User: The target is a phospholipase D-like protein from Burkholderiaceae.

Target sequence: MQSRRIFKSATASQHEVRELFQFVFLGELLNPGSATWLVSPWISDVPILDNRSGAFNLVEPDWGSREITISEMLLSLMRRGQPVSIATRSLDHNKRFLSTMREKARNSGVNSKLWINDGADALHTKGLLTDRALLSGSMNFTYGGFELNDEVISFDVDLQQIAEARLNFDKYRTG

Starting minibinder: SFHMSEKKLKQFKAIIIVLIKNNDDFDDEIRESVDEEEIEKFDSDELFDLIEALYDDVKTERLPIILFIFLRVFEEVSQ

Backbone model:
């Protein structure tokens, strides 16, 4: 199995998409790869992992028994030494999420692991990329994307597809 | 055989238990025959065998990508 395409809406498959995001991140927490990329024109700090039962307390004791958001997940990765790169458009919407990321990274002493391009104004690409997975497609990482919109998302574990995506995403770091 | 720290093994178990408990896609006989209490007793070889059996049993295409990722992570963290 190398690839899965998911057609989601407010009433179909949104659980499946969130589950795939949750477990991709859990894999990274167990053994961090070389980097995590998050690319989206629009970003909000949405919940992506359900720890309300405390089931993942052994994985990350610092979370507590609650839903875990994107910023909290990325912080846990940076605290394990993983570089995190984020590319967004220069939108007022994004300022809250980016400010949260910068503050969390500074307060934990891991700001050297965080890189942000918040001026990628031609950006239309949406993706989450690790060494093990590429999640891509139409879905912005916002409440609308995860909960409401009709979206198509591809989940790929093919190493060649991941390497090609890495080359493309790295363009956002260099100018 | 697979070797990993006791801490990492417990972390893996916690994740696999959640995956099994939250998914109706697995065979009910597997779900009933391997519960949380039994999984907690597994060594690393037994846990790998479980993950591999789940990967082979899944009827939908949703879960195989997750299980493939965890098989890879398992091999990476064990020597």
């Amino acid at each position: 199995m190398q690839s899965r395409r998911i057609f989601k809406s407010a009433t179909a498959s949104q659980h499946e998409v969130r589950e795939l995001f949750q477990f991709v991140f859990l894999g990274e927490l167990l053994n961090p790869g070389s980097a995590t990329w998050l690319v989206s024109p629009w970003i909000s700090d949405v919940p992506i992992l359900d720890n309300r039962s405390g089931a993942f307390n052994l994985v990350e004791p610092d979370w507590g028994s609650r839903e875990i958001t994107i910023s909290e997940m990325l912080l846990s990765l940076m605290r394990r030494g993983q570089p995190v790169s984020i590319a967004t458009r220069s939108l007022d919407h994004n300022k809250r999420f980016l400010s949260t990321m910068r503050e969390k990274a500074r307060n934990s002493g891991v700001n050297s692991k965080l890189w942000i391009n918040d001026g990628a104004d031609a950006l239309h690409t949406k993706g989450l990329l690790t060494d093990r997975a590429l999640l891509s497609g139409s879905m912005n990482f916002t409440y609308g994307g995860f909960e409401l919109n009709d979206e198509v998302i591809s989940f790929d574990v093919d190493l060649q597809q991941i390497a090609e995506a890495r080359l493309n995403f790295d363009k956002y770091r260099t100018g | 055989s697979f070797h990993m720290s006791e801490k990492k093994l417990k972390q893996f178990k916690a994740i696999i238990i959640v995956l099994i408990k939250n998914n109706d896609d697995f065979d009910d006989e597997i779900r009933e025959s391997v519960d949380e209490e039994e999984i907690e007793k597994f060594d690393s070889d037994e846990l790998f065998d479980l993950i591999e059996a789940l990967y082979d049993d899944v009827k939908t295409e949703r879960l195989p990508i997750i299980l493939f990722i965890f098989l890879r992570v398992f091999e990476e963290v064990s020597q």

Expert: All structures and binding outcomes here are predictions, with no measurements behind them.

User: What does I15G+V18Q do in the binder's first helix?

Expert: Predicted affinity falls. Binder Ile15 fills a hydrophobic patch of target Phe23, Leu26, Leu30, Phe56 and Val59, which glycine hardly reaches. Gln18 keeps valine's contact with target Phe56 and adds Ala55, so the missing isoleucine is the likelier cause. The starting design remains the current lead.

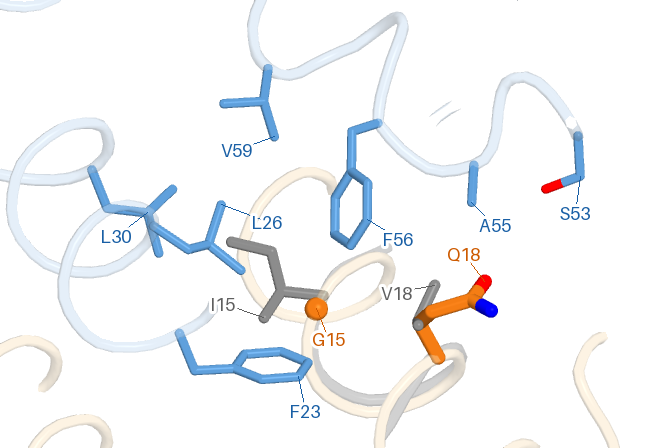
I15G+V18Q near target Phe23, Leu26 and Phe56, with old side chains gray, new ones orange and target residues blue. These views use one predicted model apiece and draw its polar contacts as dashes; the description keeps to bonds found in a majority of the models.

User: And E61D+I65G, in a loop and the adjoining helix 5?

Expert: Computed binding goes up. Asp61 forms a salt bridge with target Arg4, which glutamate only touched. Gly65 gives up most of isoleucine's packing against target Phe155 and Val157, but binder Ile66 now reaches Phe155, perhaps because the helix can settle closer. Both mutations carry forward, though their contributions can't be separated.

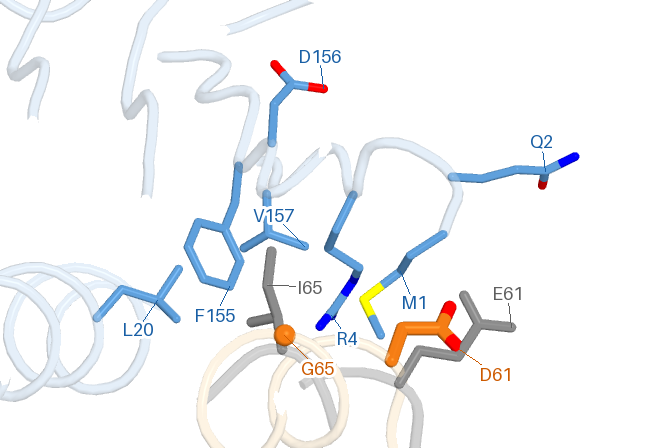
E61D+I65G near target Arg4, Phe155 and Val157.

User: What about D61S+I66Y+F70N in the same region?

Expert: This is expected to be a much weaker binder. Ser61 loses the salt bridge, and Asn70 abandons target Phe23, Leu26, Gly27 and Leu30. Tyr66 adds a hydrogen bond to target Glu19, probably poor compensation for uncovering that nonpolar surface.

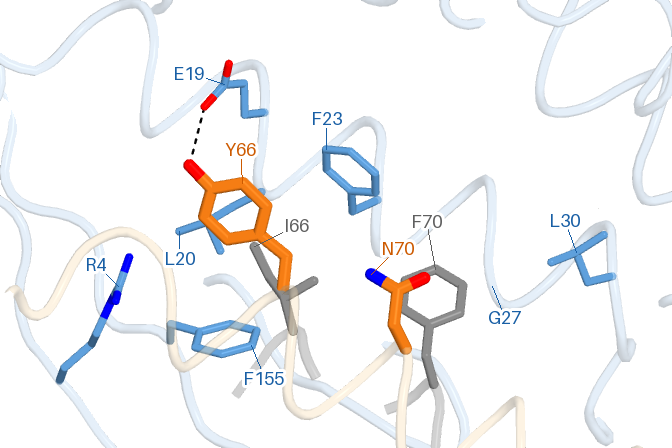
I66Y+F70N near target Glu19, Phe23 and Leu30.

User: How does F12M+L19K+I69T fare, across helices 1 and 5?

Expert: It scores far below the current lead. Met12 still touches target Leu30, and Lys19 gains a salt bridge to target Glu19, although binder Asp61 and Arg62 each lose one. Thr69 only grazes target Arg132, Phe155 and Val157, where isoleucine packed. Lost packing and rearranged charge pairs may both contribute.

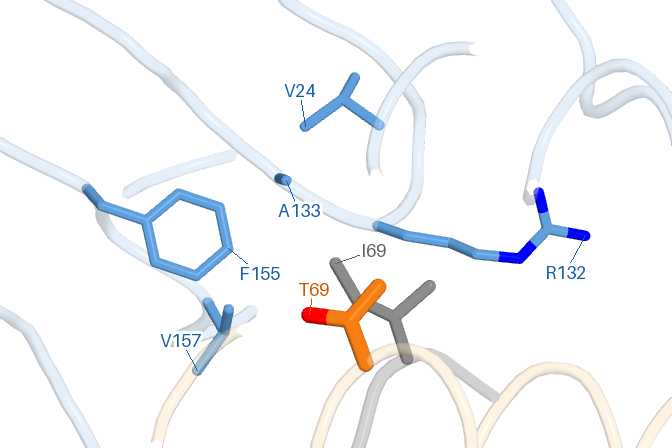
I69T near target Arg132, Phe155 and Val157.

User: And K8W+I69Q+E76D, on those same helices?

Expert: Predicted affinity falls sharply, and the binder docks differently. Position 8 moves from target Leu30 to Phe23, Arg132 and Val157, while Gln69 lands by target Glu16 and Glu19. Asp76 pairs with target Arg4 in place of Arg132. With the whole pose changed, no single mutation can be blamed.

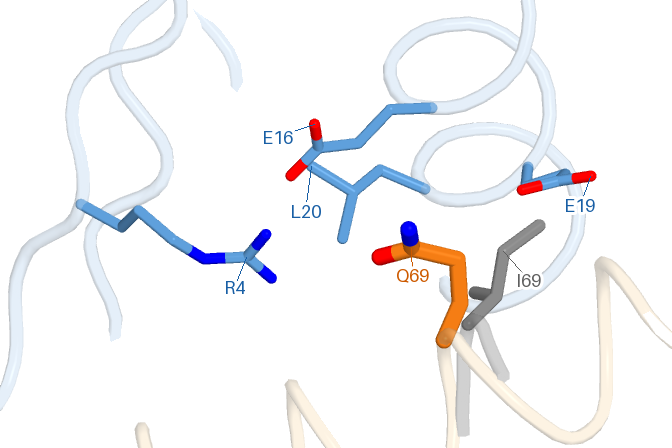
I69Q near target Glu16 and Glu19, with the old binder overlaid on the new pose.

User: What happens with F48Y+I69V?

Expert: The predicted effect is about neutral, so the current lead stays. Position 48, in helix 4, makes no lasting target contact either way. Val69 keeps target Arg132 but loses Phe155 and Val157, suggesting that a smaller nonpolar side chain suffices.

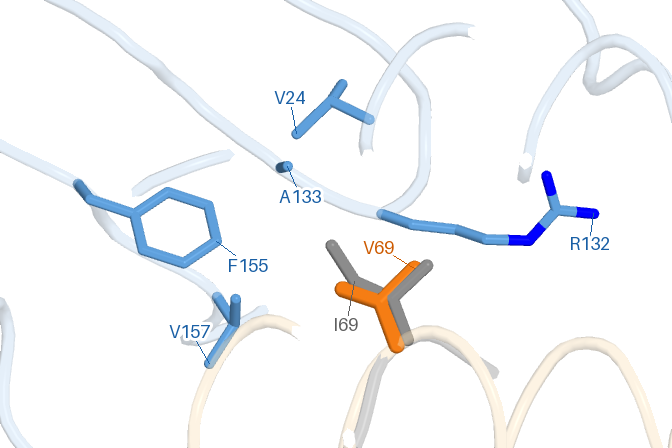
I69V near target Arg132, Phe155 and Val157.

User: What about V73E+E76D+V77T, toward the end of helix 5?

Expert: Computed binding goes down steeply. Glu73 and Asp76 both form salt bridges with target Arg132, but Val73's packing against target Gly27 and Leu30 disappears, and positions 76 and 77 let go of target Asn31. Extra charge pairing apparently cannot replace that fit.

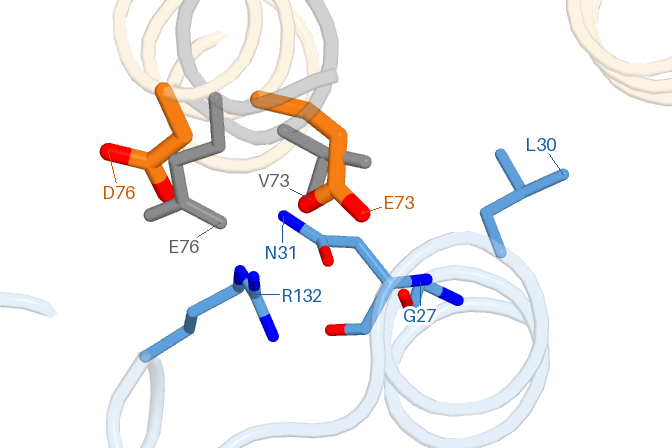
V73E+E76D near target Leu30, Asn31 and Arg132.

User: And R62H+G65A+F70L, earlier in that helix?

Expert: The design scores about level with the current lead and isn't kept. His62 replaces arginine's salt bridges to target Glu16 and Glu19 with a hydrogen bond to Glu19. Ala65 rests against target Met1 and Phe155, while Leu70 retains only target Phe23. Gains and losses may cancel.

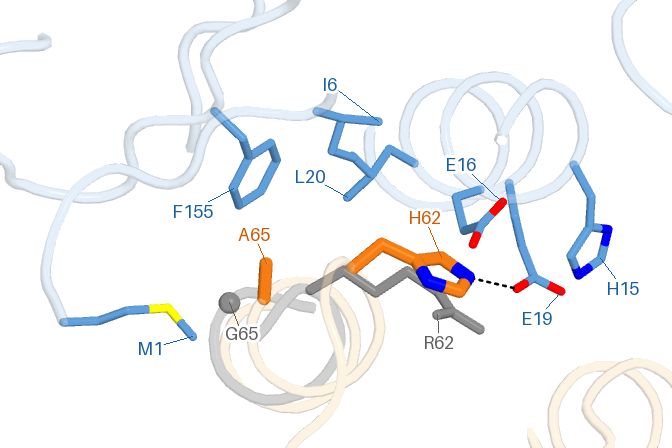
R62H+G65A near target Met1, Glu19 and Phe155.

User: What does F70Y+E76R do?

Expert: Predicted affinity barely moves, leaving the current lead in place. Tyr70 preserves the ring's packing and adds hydrogen bonds to the target backbone at Phe23 and Gly27. Arg76 loses glutamate's bonds to target Asn31 and Arg132 and brings like charges together, possibly offsetting that gain.

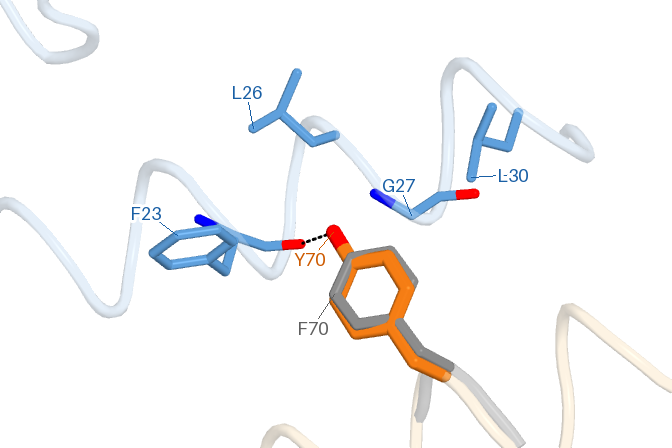
F70Y near target Phe23, Leu26, Gly27 and Leu30.

User: How about F68Y+I69E, midway along helix 5?

Expert: The predicted effect is negative. Tyr68 touches target Met1 and Val157 as phenylalanine did. Glu69 loses target Phe155 and Val157 and forms no salt bridge with Arg132, so an unpaired charge beside nonpolar residues is the likely cost.

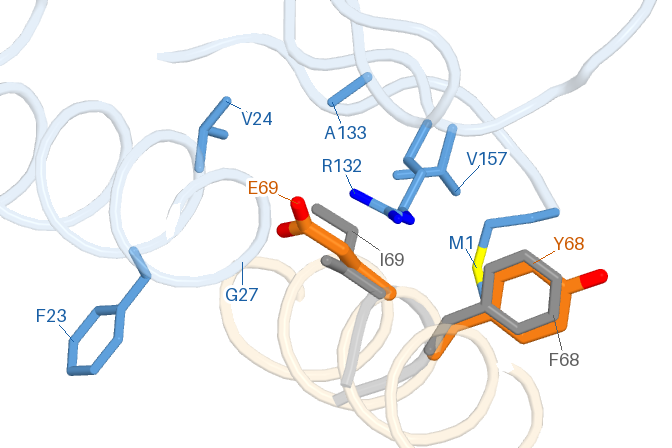
F68Y+I69E near target Met1, Arg132 and Val157.

User: And V18Y+L19I, back in helix 1?

Expert: Computed binding is essentially unchanged, and neither mutation is kept. Tyr18 extends from target Phe56 to Phe23 and Ala55, and Ile19 keeps leucine's contact with Phe23. Elsewhere, binder Asp61 loses its salt bridge. Both positions seem to tolerate other largely hydrophobic side chains.

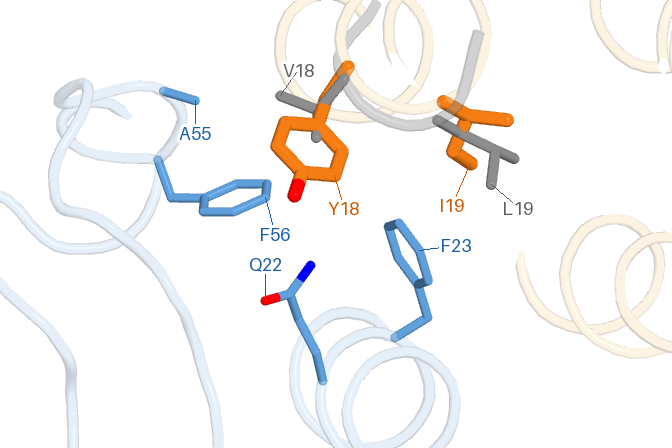
V18Y+L19I near target Phe23, Ala55 and Phe56.

User: What about L54A+R62Y+V77L, in helices 4 and 5?

Expert: Predicted affinity rises. Tyr62 gives up arginine's salt bridges but hydrogen-bonds to target Glu19, keeps Glu16 and Leu20, and adds Ile6 and Phe155. Position 54 stays off the target, and Leu77 touches target Asn31 as valine did. The ring's broader packing is a plausible cause, though it isn't tested alone. This design becomes the current lead.

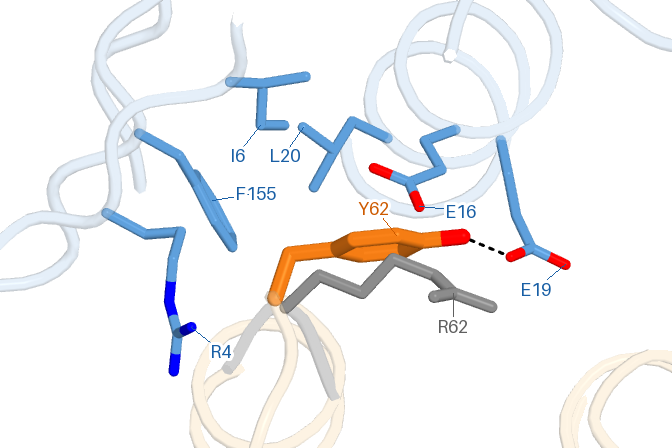
R62Y near target Ile6, Glu19, Leu20 and Phe155.

User: How does L19H+L63V compare with it?

Expert: It scores below the current lead. His19 still meets target Phe23, while Val63, in helix 5, loses a marginal contact with target Glu19. Binder Asn23 also releases Glu19, and Tyr62 slips off target Phe155. Histidine may be too polar a partner for Phe23, but the direct contacts explain little.

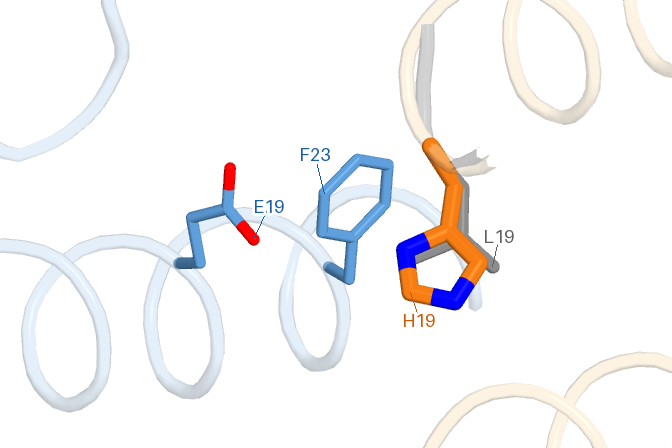
L19H near target Glu19 and Phe23.

User: And F70M+V73T?

Expert: A weaker binder is expected. Met70 merely brushes target Phe23 and Gly27, where the ring sat firmly. Thr73 keeps target Leu30 and hydrogen-bonds to Arg132, but loses Gly27. Both mutations probably loosen the hydrophobic center of the interface.

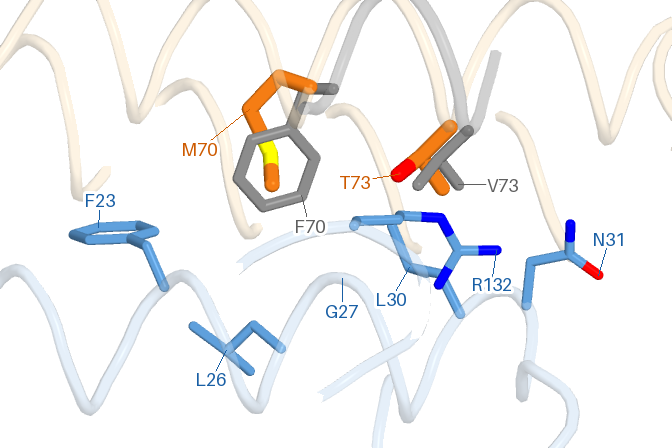
F70M+V73T near target Phe23, Gly27, Leu30 and Arg132.

User: What does F12M+N23E do, in helix 1 and the following loop?

Expert: Predicted affinity holds about steady, and the current lead stands. Met12 preserves the contact with target Leu30. Glu23 exchanges a hydrogen bond to target Glu19 for a close pair of negative charges, so that bond appears dispensable.

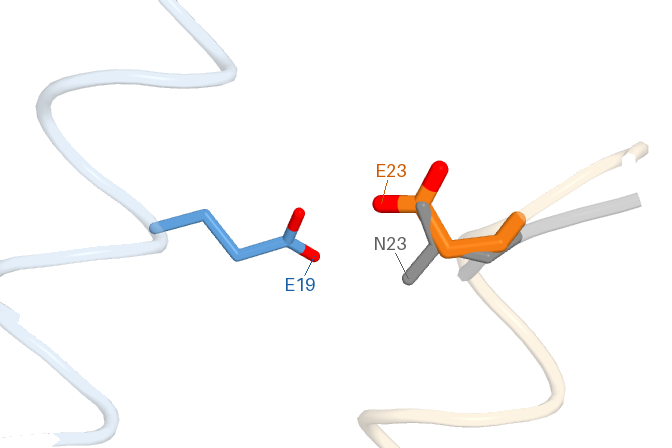
N23E beside target Glu19.

User: How about F68P+I69Q?

Expert: Computed binding goes down. Pro68 keeps target Met1 but loses Val157, and Gln69 keeps target Arg132 but loses Phe155 and Val157. Proline may distort helix 5, while glutamine probably suits this nonpolar surface poorly.

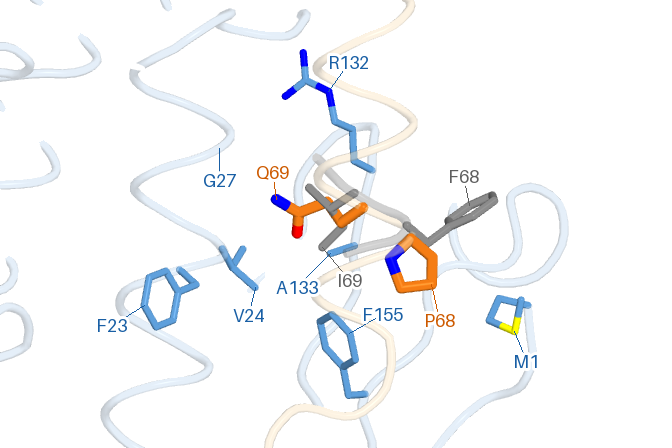
F68P+I69Q near target Met1, Arg132 and Phe155.

User: And K8F+F70M?

Expert: The predicted effect is negative. Phe8 cannot make lysine's hydrogen bond to the backbone of target Leu30, and Met70 again only skims target Phe23 and Gly27. Either loss could matter.

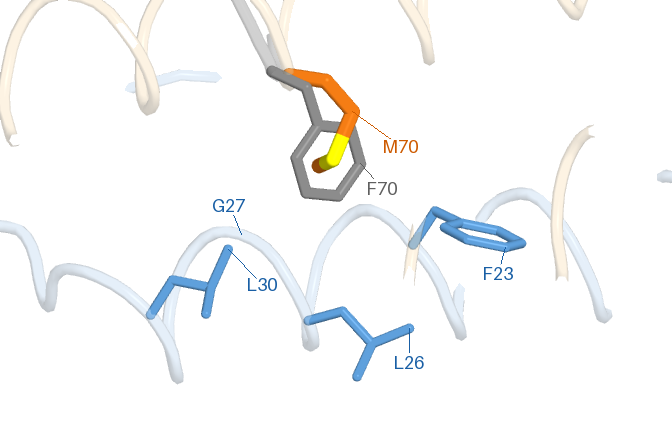
F70M near target Phe23 and Gly27.

User: What happens with K13Q+E38A+D61E?

Expert: Computed binding stays much the same. Positions 13 and 38, in helices 1 and 3, have no stable target contact before or after. Glu61 keeps the backbone hydrogen bond to target Arg4 that Asp61 makes in the current lead, a bond that needs no particular side chain.

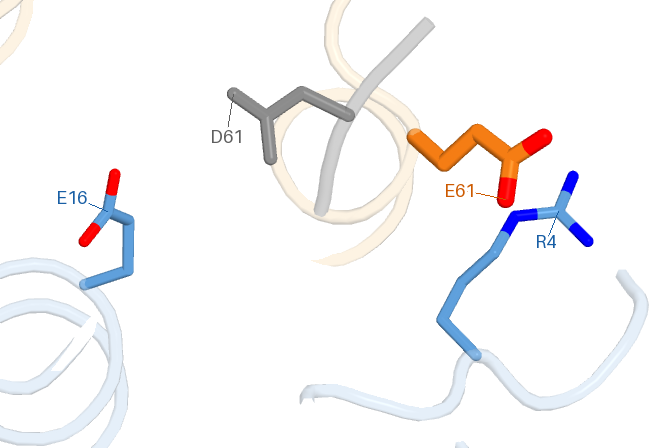
D61E near target Arg4 and Glu16.

User: Which design is best overall?

Expert: The one carrying L54A+E61D+R62Y+I65G+V77L, which is expected to be a stronger binder than the start and has a confidently predicted interface.

Final sequence: SFHMSEKKLKQFKAIIIVLIKNNDDFDDEIRESVDEEEIEKFDSDELFDLIEAAYDDVKTDYLPGILFIFLRVFEELSQ

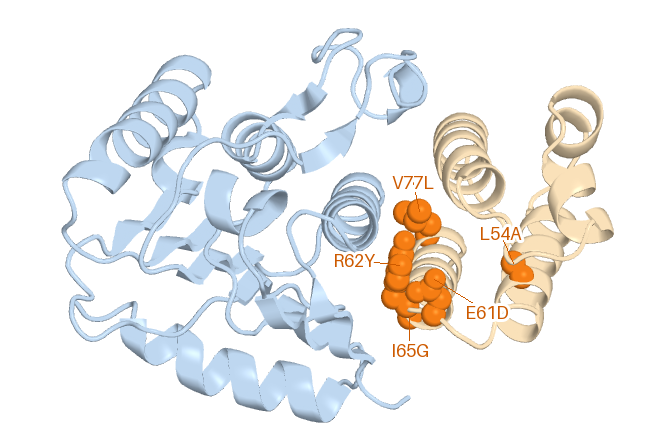
The final complex, with the target pale blue, the binder pale orange and side chains changed from the start as orange spheres.

User: What does this target want from a binder?

Expert: The predictions favor hydrophobic cover over target Phe23, Leu26, Leu30 and Phe56, supplied by binder Ile15, Val18, Leu19, Ile66, Phe70 and Val73. Position 70 seems to need firm contact with Phe23: designs with tyrosine or leucine hold level, while those with methionine or asparagine fall. Position 69, beside target Phe155 and Val157, suits isoleucine or valine.

At the rim, they favor binder Tyr62, which both packs and hydrogen-bonds, and a small residue at 65. The best design also keeps hydrogen bonds from binder Lys8 to target Leu30 and from binder Asp61 to target Arg4.

They disfavor glycine at 15, proline at 68, and polar or charged side chains at 19, 69 and 73, even where a new salt bridge forms. Since every design combines mutations, these preferences for individual positions remain inferences.